# Tuning a nanobody against a bacterial adenylyltransferase

An aspartate sits beside a hydrophobic pocket on our target, a probable bacterial nicotinate-nucleotide adenylyltransferase, placing a negative charge next to a largely greasy surface. The starting nanobody meets both with its CDR3 loop, while CDR1 and CDR2 reach nearby target loops.

Target sequence: MRKTGIFGGSFNPVHNGHIHLAQSVMQQLELDRIILMPANIPPHKQYDDYIDGSDRLEMCRLASEGIQGIEVSGWEISQNNISYSYNTVMHFRETCPDDRLYLLAGSDMLLSFDTWFRYRDILAEAALAVVSREKNDSLQLVSKKHELEKYGEIIIVNAEPVVISSTQIRKSIKNHQFYSCYLDKKVVQYIKQKKLYGE

Starting nanobody: EVQLVESGGGLVQAGESLRLSCAASGSIYHITAAGWYRQPPGKQREGVAAIGDEEHTRYAESVKGRFAISKANAKNTVYLQMNSLRPEDTAVYYCKVVEDWDSYWGQGTQVTVSS

The two are predicted to dock like this:
């Protein structure tokens, strides 16, 4: 009965585009909650932009503070291995057996969804809520939706284009350019306090 | 901006092999998915191969068994091994790299297969 969205990503850092997207999907699908799920991505090379999972999790908590219906889970970060959406979906299936689960994905994620670990089993247990941010993807999205619908429910959600990326934000911080308008004030303060991304 | 540098294209004879590389520069931390697309002369861009996190792969029927996609996250690089090339494989090949909710395209590399 409770409708729960799972919004996975690196959130490196979480930005206003992520929060806006979460609220938009929650409104359009009438979700009772949406859970920001920062991915566990172990270090595999040197990058100036590498941030520990605990910092990404804390930034998600700061960005969502006071926003009704947005929750944050550290479950993927607490795992020993790289995050797979199948494991996350099964975790919520076990811990929230009466919830209707919605796994959020971008349009590019749908186009490659059949390369995900156990993707058919994911669709058996959760609806795939696909966020379309660009109009020129809609024919390809519809075709892929029709191909995969035999395994489960796929819902295309249209969101306004928001040209914000974590990668551009990290680059702006490193180059000492303005970035604060793209982030929650508490996240900006956290980045400065912890000197993240080369602040 | 993230830059993808494709290399390995060129002119080859039918039946030969090429290996395309796509190196992501700058700020990409982890490639969650990648793919190769091609645009033959006068035609629409079409998907060729895709790879996800568990190294699960998908291929267009026209290249299945001849092409192999792989990725090396430690090097931020995606590869396409193209064997038994045919004149109909002639196209500009584009790399696409996905990091979470963001995706990036390369500028393209020409592959020409003469008979």
């Amino acid at each position: 009965m409770r409708k729960t969205g799972i919004f996975g990503g690196s959130f490196n850092p979480v930005h206003n585009g992520h929060i806006h997207l979460a609220q938009s999907v929650m409104q359009q699908l009438e979700l009772d909650r949406i859970i920001l799920m920062p991915a566990n991505i172990p270090p595999h090379k040197q990058y100036d932009d590498y941030i520990d999972g605990s910092d990404r999790l804390e930034m998600c908590r700061l960005a969502s503070e006071g926003i009704q219906g947005i929750e944050v889970s550290g479950w993927e970060i607490s795992q020993n291995n790289i995050s797979y959406s199948y494991n996350t979906v099964m975790h919520f299936r076990e811990t929230c057996p009466d919830d209707r689960l919605y796994l959020l994905a971008g349009s590019d994620m749908l186009l490659s969804f059949d390369t995900w670990f156990r993707y058919r089993d994911i669709l058996a247990e959760a609806a795939l809520a696909v966020v379309s941010r660009e109009k020129n993807d809609s024919l390809q999205l519809v075709s892929k939706k029709h191909e995969l619908e035999k395994y489960g429910e796929i819902i295309i959600v249209n969101a306004e284009p928001v040209v914000i990326s974590s990668t551009q934000i990290r680059k702006s911080i490193k180059n000492h350019q303005f970035y604060s308008c793209y982030l929650d004030k508490k996240v900006v303060q956290y980045i400065k306090q912890k000197k993240l991304y080369g602040e | 901006e993230v830059q993808l540098v494709e290399s390995g294209g060129g002119l080859v004879q039918a039946g030969e092999s090429l290996r395309l590389s796509c190196a992501a520069s700058g700020s990409i931390y982890h490639i969650t998915a990648a793919g190769w697309y091609r645009q033959p002369p006068g035609k629409q861009r079409e998907g060729v191969a895709a790879i996800g996190d568990e190294e699960h792969t998908r291929y267009a029927e026209s290249v299945k068994g001849r092409f192999a996609i792989s990725k090396a996250n430690a090097k931020n690089t995606v590869y396409l091994q193209m064997n038994s090339l045919r004149p109909e494989d002639t196209a500009v090949y584009y790399c696409k790299v996905v990091e979470d909710w963001d995706s990036y395209w390369g500028q393209g590399t020409q592959v020409t297969v003469s008979s």

All structures and binding effects described here are computed, not measured. Residues are numbered sequentially along each chain, without an antibody numbering scheme. Each variant is built on and compared with the best design so far, called the reference.

Variant 1. Tyr29Phe removes the hydroxyl from a CDR1 residue that rests against the target's Ile41, Tyr47 and Tyr50 and hydrogen bonds with Pro42 and His44. Predicted binding is essentially unchanged, and the mutation is not kept. Phenylalanine still meets Ile41 and Tyr50 and adds Ser10 and Asn12, suggesting that the hydroxyl is dispensable.

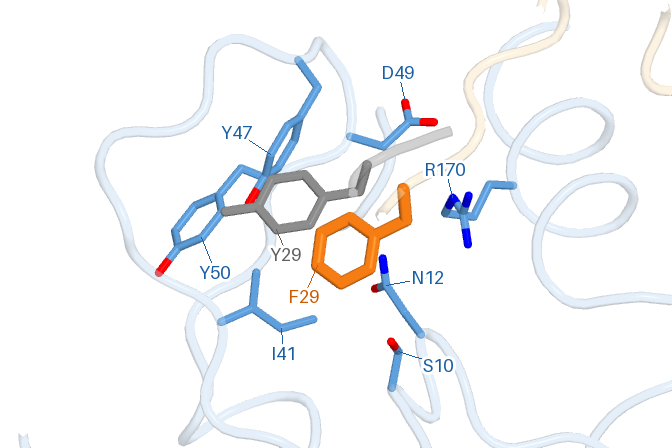
Tyr29Phe, with the old side chain in gray, the new one in orange, and target residues including Ile41, Tyr47 and Tyr50 in blue. Dashes in these pictures mark polar contacts in a single prediction; a bond that most other predictions lack is treated as absent in the text.

Variant 2. Ile28Leu/Asp100Glu/Ser103Gly changes residues that hydrogen bond with the target's Tyr47, Ser10 and Asp108, respectively. Predicted affinity stays about level, so the reference stands. Leu28 has no stable contact, but Glu100 preserves the bonds to Ser10 and Gly103 reaches Asp108 through its backbone, which may explain the tolerance.

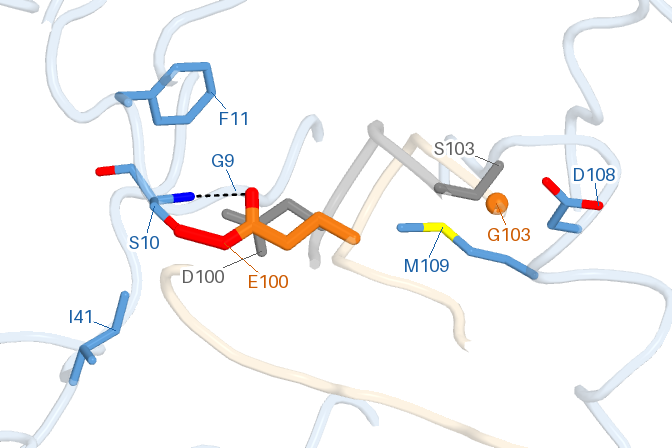
Asp100Glu/Ser103Gly beside the target's Gly9, Ser10 and Asp108.

Variant 3. Ser27Arg/Tyr29Phe/Asp102Phe combines the earlier phenylalanine with changes at Ser27, whose backbone bonds to the target's Arg170, and Asp102, which grazes its Ser165 and Ser166. The set is computed to be strongly unfavorable and is dropped. No reliable binding geometry emerges, so contacts cannot explain the loss, though the tolerance of Tyr29Phe alone points toward the other mutations or the combination.

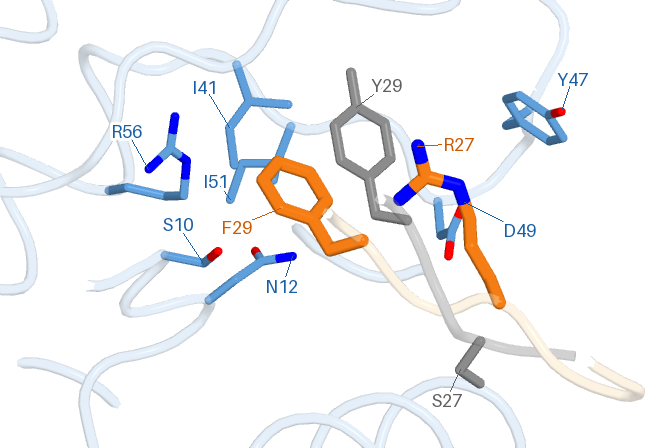
Ser27Arg/Tyr29Phe with the target's Ile41, Tyr47, Asp49 and Arg56.

Variant 4. Asp53Pro replaces a CDR2 residue that only brushes the target's Tyr84 and Thr115. The modelled interaction is about as strong as before, and Asp53 stays. Proline lies against the target's Trp116 and the binder's Glu54 gains contacts, while its Trp101 loses touch with the target's Met109. These changes may offset each other.

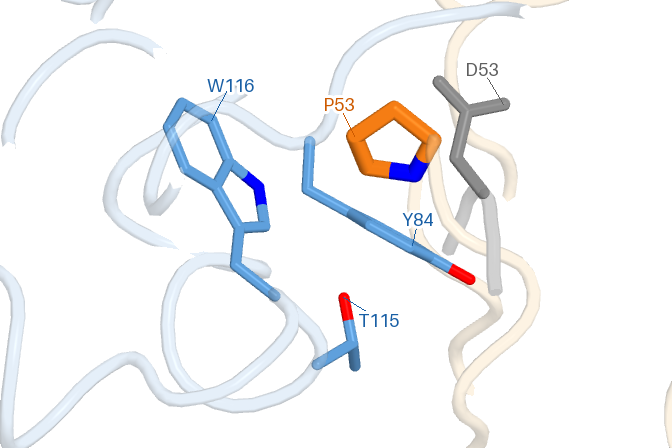
Asp53Pro near the target's Tyr84, Thr115 and Trp116.

Variant 5. Val98Leu lengthens a CDR3 side chain that scarcely reaches the target's Asp108. Predicted binding is improved, and this design becomes the reference. Leucine now presses against Asp108. Its extra carbon probably fills a gap that valine leaves open, as even a charged residue offers surface for close packing.

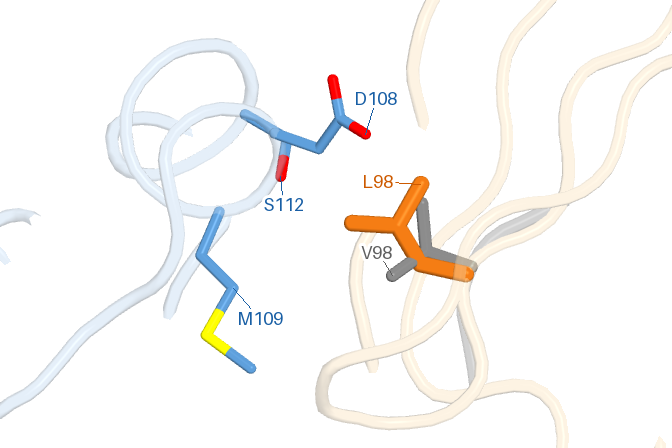
Val98Leu with the target's Asp108, Met109 and Ser112.

Variant 6. Tyr29Phe returns on the Leu98 background, where the tyrosine contacts the target's Ile41, Tyr47 and Tyr50. Predicted affinity hardly moves, and the reference is retained. The new ring meets Ser10, Asn12 and Ile41, while the binder's Asn76 lets go of Tyr47. Again the hydroxyl appears to add little.

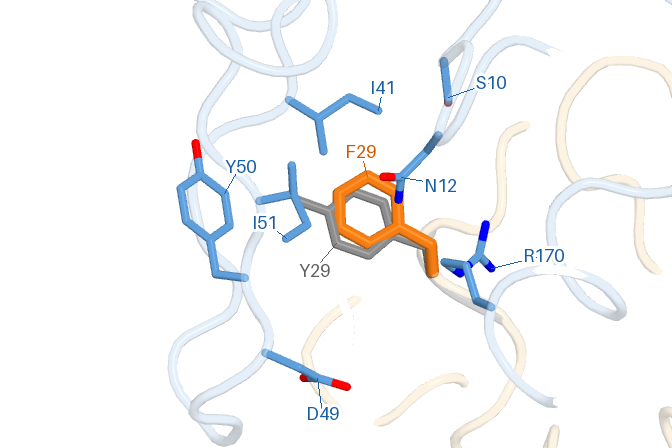
Tyr29Phe among the target's Ser10, Asn12, Ile41 and Tyr50.

Variant 7. Asp53His/Glu54Val/Trp101Ile alters the lightly engaged Asp53, the Glu54 that leans on the target's Tyr84 and Phe117, and the tryptophan in the pocket lined by its Phe7, Leu21, Leu104, Met109 and Val131. This is predicted to weaken binding greatly and is discarded. The nanobody can no longer be placed with confidence. Isoleucine plausibly underfills the pocket and cannot replace the tryptophan's hydrogen bond to the target's Gly8 backbone, but the CDR2 mutations may contribute.

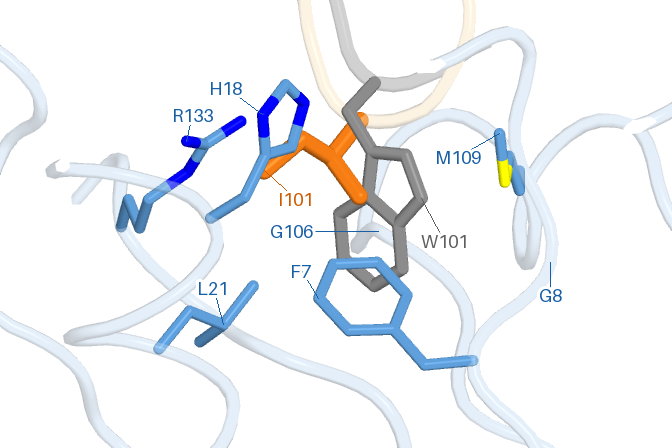
Trp101Ile with the target's Phe7, Gly8, Leu21 and Met109.

Variant 8. Ser27Ala/Tyr29Leu/Gly52Asn changes the serine bonded to the target's Arg170, the tyrosine on its Ile41 patch, and a glycine just within reach of its Thr115. Predicted affinity is much lower, so none is kept. Asn52 bonds to Thr115, but Ala27 and Leu29 now lie by the target's Thr167, and the binder's His30, His56 and Asn76 lose contacts. Displacement of CDR1 is a likely cause, though no single mutation can be blamed.

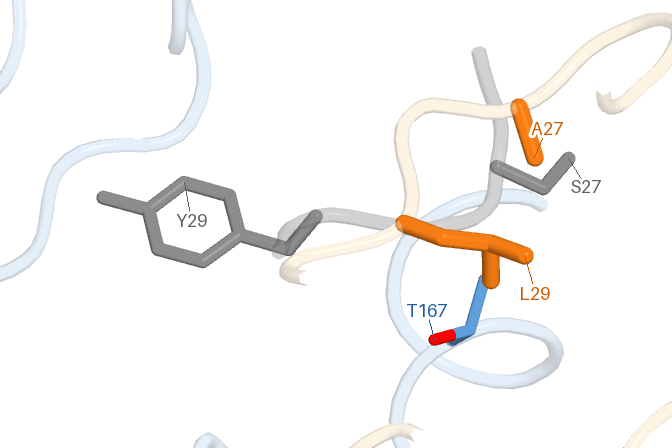
Ser27Ala/Tyr29Leu near the target's Thr167, with the old binder laid onto the new pose.

Variant 9. Asp53Arg/Leu98Ile/Asp102Tyr replaces residues that skim the target's Tyr84 and Thr115, rest on its Asp108, and touch its Ser165, respectively. The modelled interaction gets far weaker, and the reference holds. There is no dependable complex to inspect. Swapping two aspartates for bulky residues could disturb both charge and fit, but that is conjecture.

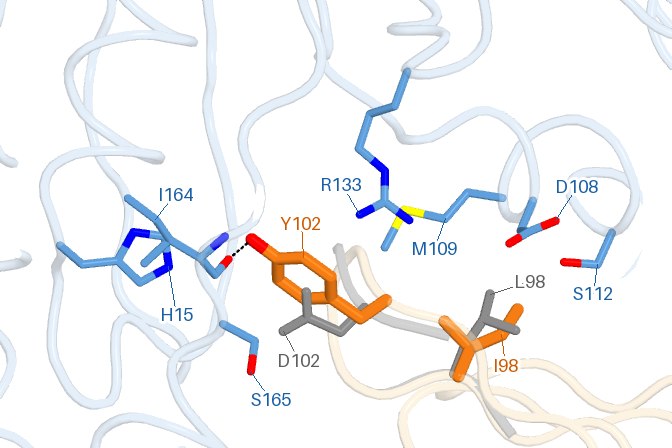
Leu98Ile/Asp102Tyr with the target's Asp108, Met109 and Ser165.

Variant 10. Tyr29Pro/Glu54Val/Arg58Gly removes the ring on the target's Ile41, the glutamate against its Tyr84 and Phe117, and an arginine that forms a salt bridge with its Asp114. Predicted binding is sharply reduced, and the set is rejected. The nanobody shifts: Pro29 leaves Ile41, Val54 leaves Phe117, and the salt bridge disappears. Proline restricts a backbone while glycine loosens it, so altered loop shapes may compound the lost charge pair.

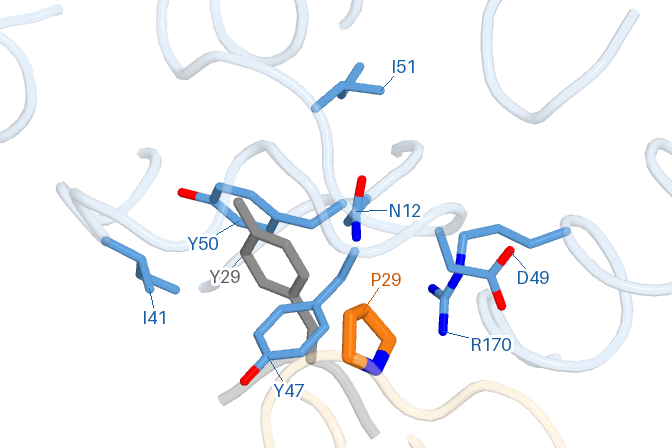
Tyr29Pro beside the target's Ile41, Tyr47, Tyr50 and Arg170.

Variant 11. Lys96Tyr/Ser103Arg/Tyr104Leu changes the lysine and serine that engage the target's Asp108, plus the tyrosine hydrogen bonded to its Thr167. The combination is computed to be highly unfavorable and is left behind. Arg103 makes its own salt bridge with Asp108, but Tyr96 and Leu104 find no lasting partner. The replacement bridge apparently cannot make up for the original polar network.

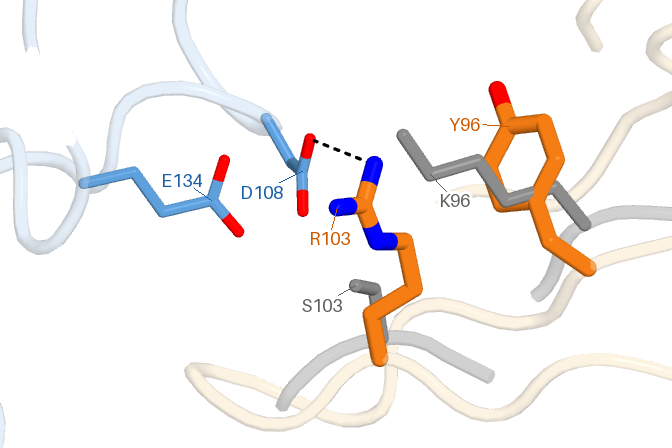
Lys96Tyr/Ser103Arg with the target's Asp108 and Glu134.

Variant 12. Arg58Lys swaps the residue that pairs with the target's Asp114, bonds to its Leu111 backbone and sits near its like-charged Lys144. Predicted binding is about the same, so arginine remains. Lysine loses the backbone bond but bridges to both Asp114 and Glu147, suggesting that positive charge matters more here than exact shape.

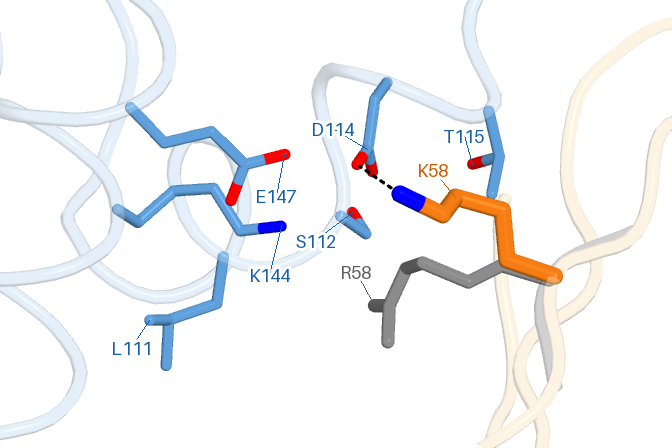
Arg58Lys among the target's Leu111, Asp114, Lys144 and Glu147.

Variant 13. Tyr29Ser strips away the ring that contacts the target's Ile41, Tyr47 and Tyr50. The change is computed to be roughly neutral and is not adopted. Serine touches Tyr47, and its backbone bonds to the target's His44. A ring thus seems optional, and its loss alone is unlikely to explain variants 8 and 10.

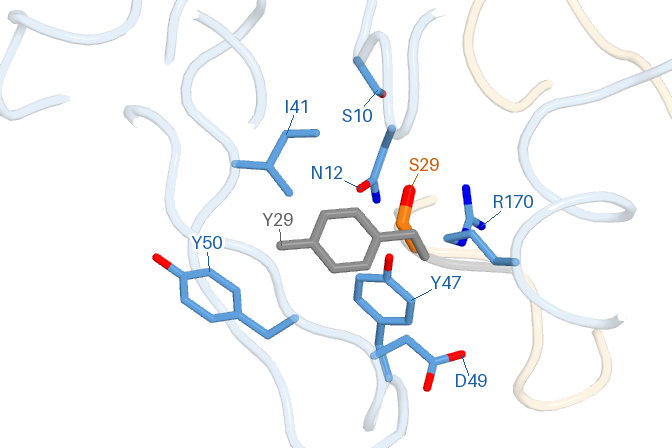
Tyr29Ser with the target's Ile41, Tyr47 and Tyr50.

Variant 14. Tyr29Phe/His30Tyr/His56Tyr joins the familiar phenylalanine to changes at His30, which touches the target's Ile41 and bonds to its His44, and His56, which lies on its Thr115 and Phe117. Predicted affinity is higher, and all three mutations enter the reference. Phe29 and Tyr30 both contact Ile41, while Tyr56 adds the target's Trp116 and a hydrogen bond to its Arg118 backbone. That longer reach is an attractive explanation, since Tyr29Phe alone is neutral, but neither new tyrosine is tested separately.

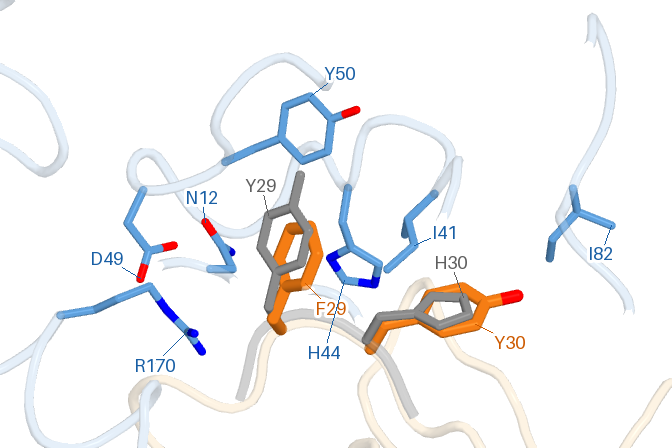
Tyr29Phe/His30Tyr near the target's Ile41, His44, Tyr50 and Ile82.

Variant 15. Tyr30Phe/Ala50Gly/Gly52Ala edits the tyrosine on the target's Ile41 and two small CDR2 residues at the fringe of its Thr115. The modelled interaction gets weaker, and the mutations are set aside. Phe30 adds contact with the target's Tyr47, and Ala52 engages Thr115 and Trp116. These added contacts do not explain the decline.

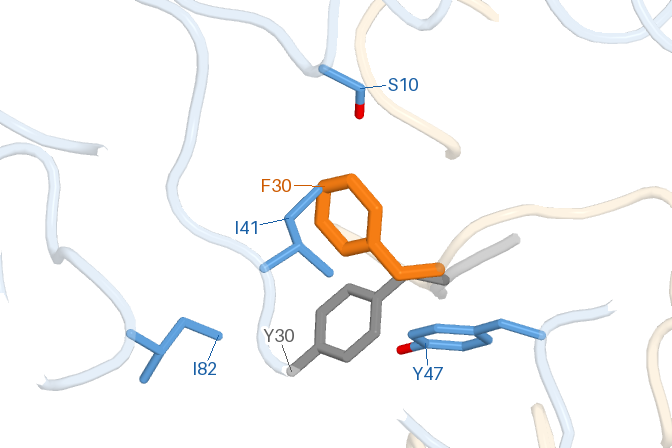
Tyr30Phe with the target's Ser10, Ile41, Tyr47 and Ile82.

Variant 16. Asp53Pro is tried on the current reference, where the aspartate nestles against the target's Tyr84, Trp116 and Phe117 and bonds to the backbones of Thr115 and Phe117. It is predicted to weaken binding, so Asp53 stays. Proline retains only Trp116, and the binder's Tyr104 loses its bond to the target's Thr167. Proline has neither a backbone NH nor a polar side chain, which probably costs more than in variant 4 because there are now hydrogen bonds to lose.

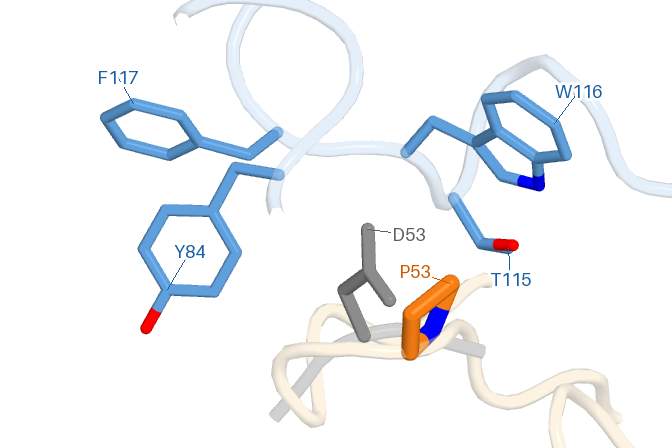
Asp53Pro beside the target's Tyr84, Thr115, Trp116 and Phe117.

The best design overall is variant 14, which carries Tyr29Phe/His30Tyr/His56Tyr/Val98Leu relative to the start. Its predicted binding is greatly improved over the starting nanobody, although confidence in the modelled interface is only moderate.

Final sequence: EVQLVESGGGLVQAGESLRLSCAASGSIFYITAAGWYRQPPGKQREGVAAIGDEEYTRYAESVKGRFAISKANAKNTVYLQMNSLRPEDTAVYYCKVLEDWDSYWGQGTQVTVSS

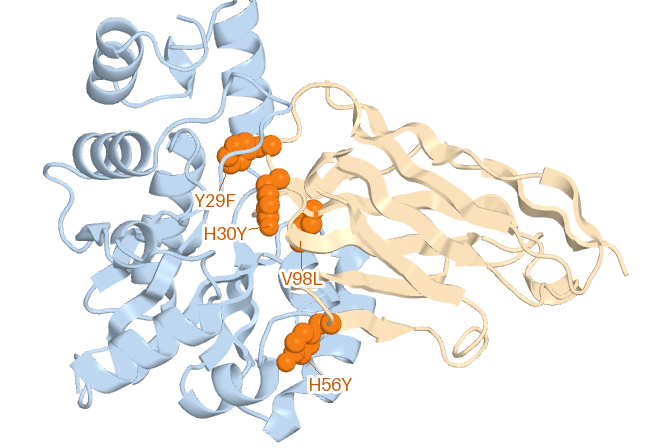
The final complex, with the target in pale blue, the binder in pale orange, and side chains that differ from the start as orange spheres.

What does this target want from a binder? In CDR3, the predictions favor a large aromatic, Trp101, in the hydrophobic pocket and a leucine at position 98 against the target's Asp108 and Met109. That leucine is the only gain traced to a single mutation. Polar partners surround them: the binder's Lys96 and Ser103 engage Asp108, an acidic residue at 100 bonds to the target's Ser10, and the binder's Glu99 and Tyr104 reach Arg170 and Thr167. These roles rest on modelled contacts and, where changed, on grouped mutations.

In CDR2, the favored design lays Asp53 and Tyr56 along the target's loop from Thr115 to Arg118, combining packing with hydrogen bonds to its backbone, and keeps arginine at 58 opposite Asp114, where lysine is predicted to serve about as well. CDR1 places Phe29 and Tyr30 on the target's Ile41, though position 29 also tolerates serine in an earlier background.

The predictions argue against proline at 53 once that position is hydrogen bonded. They also disfavor combinations that shrink Trp101, remove the charge at 58 or 96, put an aromatic in place of Asp102, or enlarge Gly52, although none of those changes is tested alone.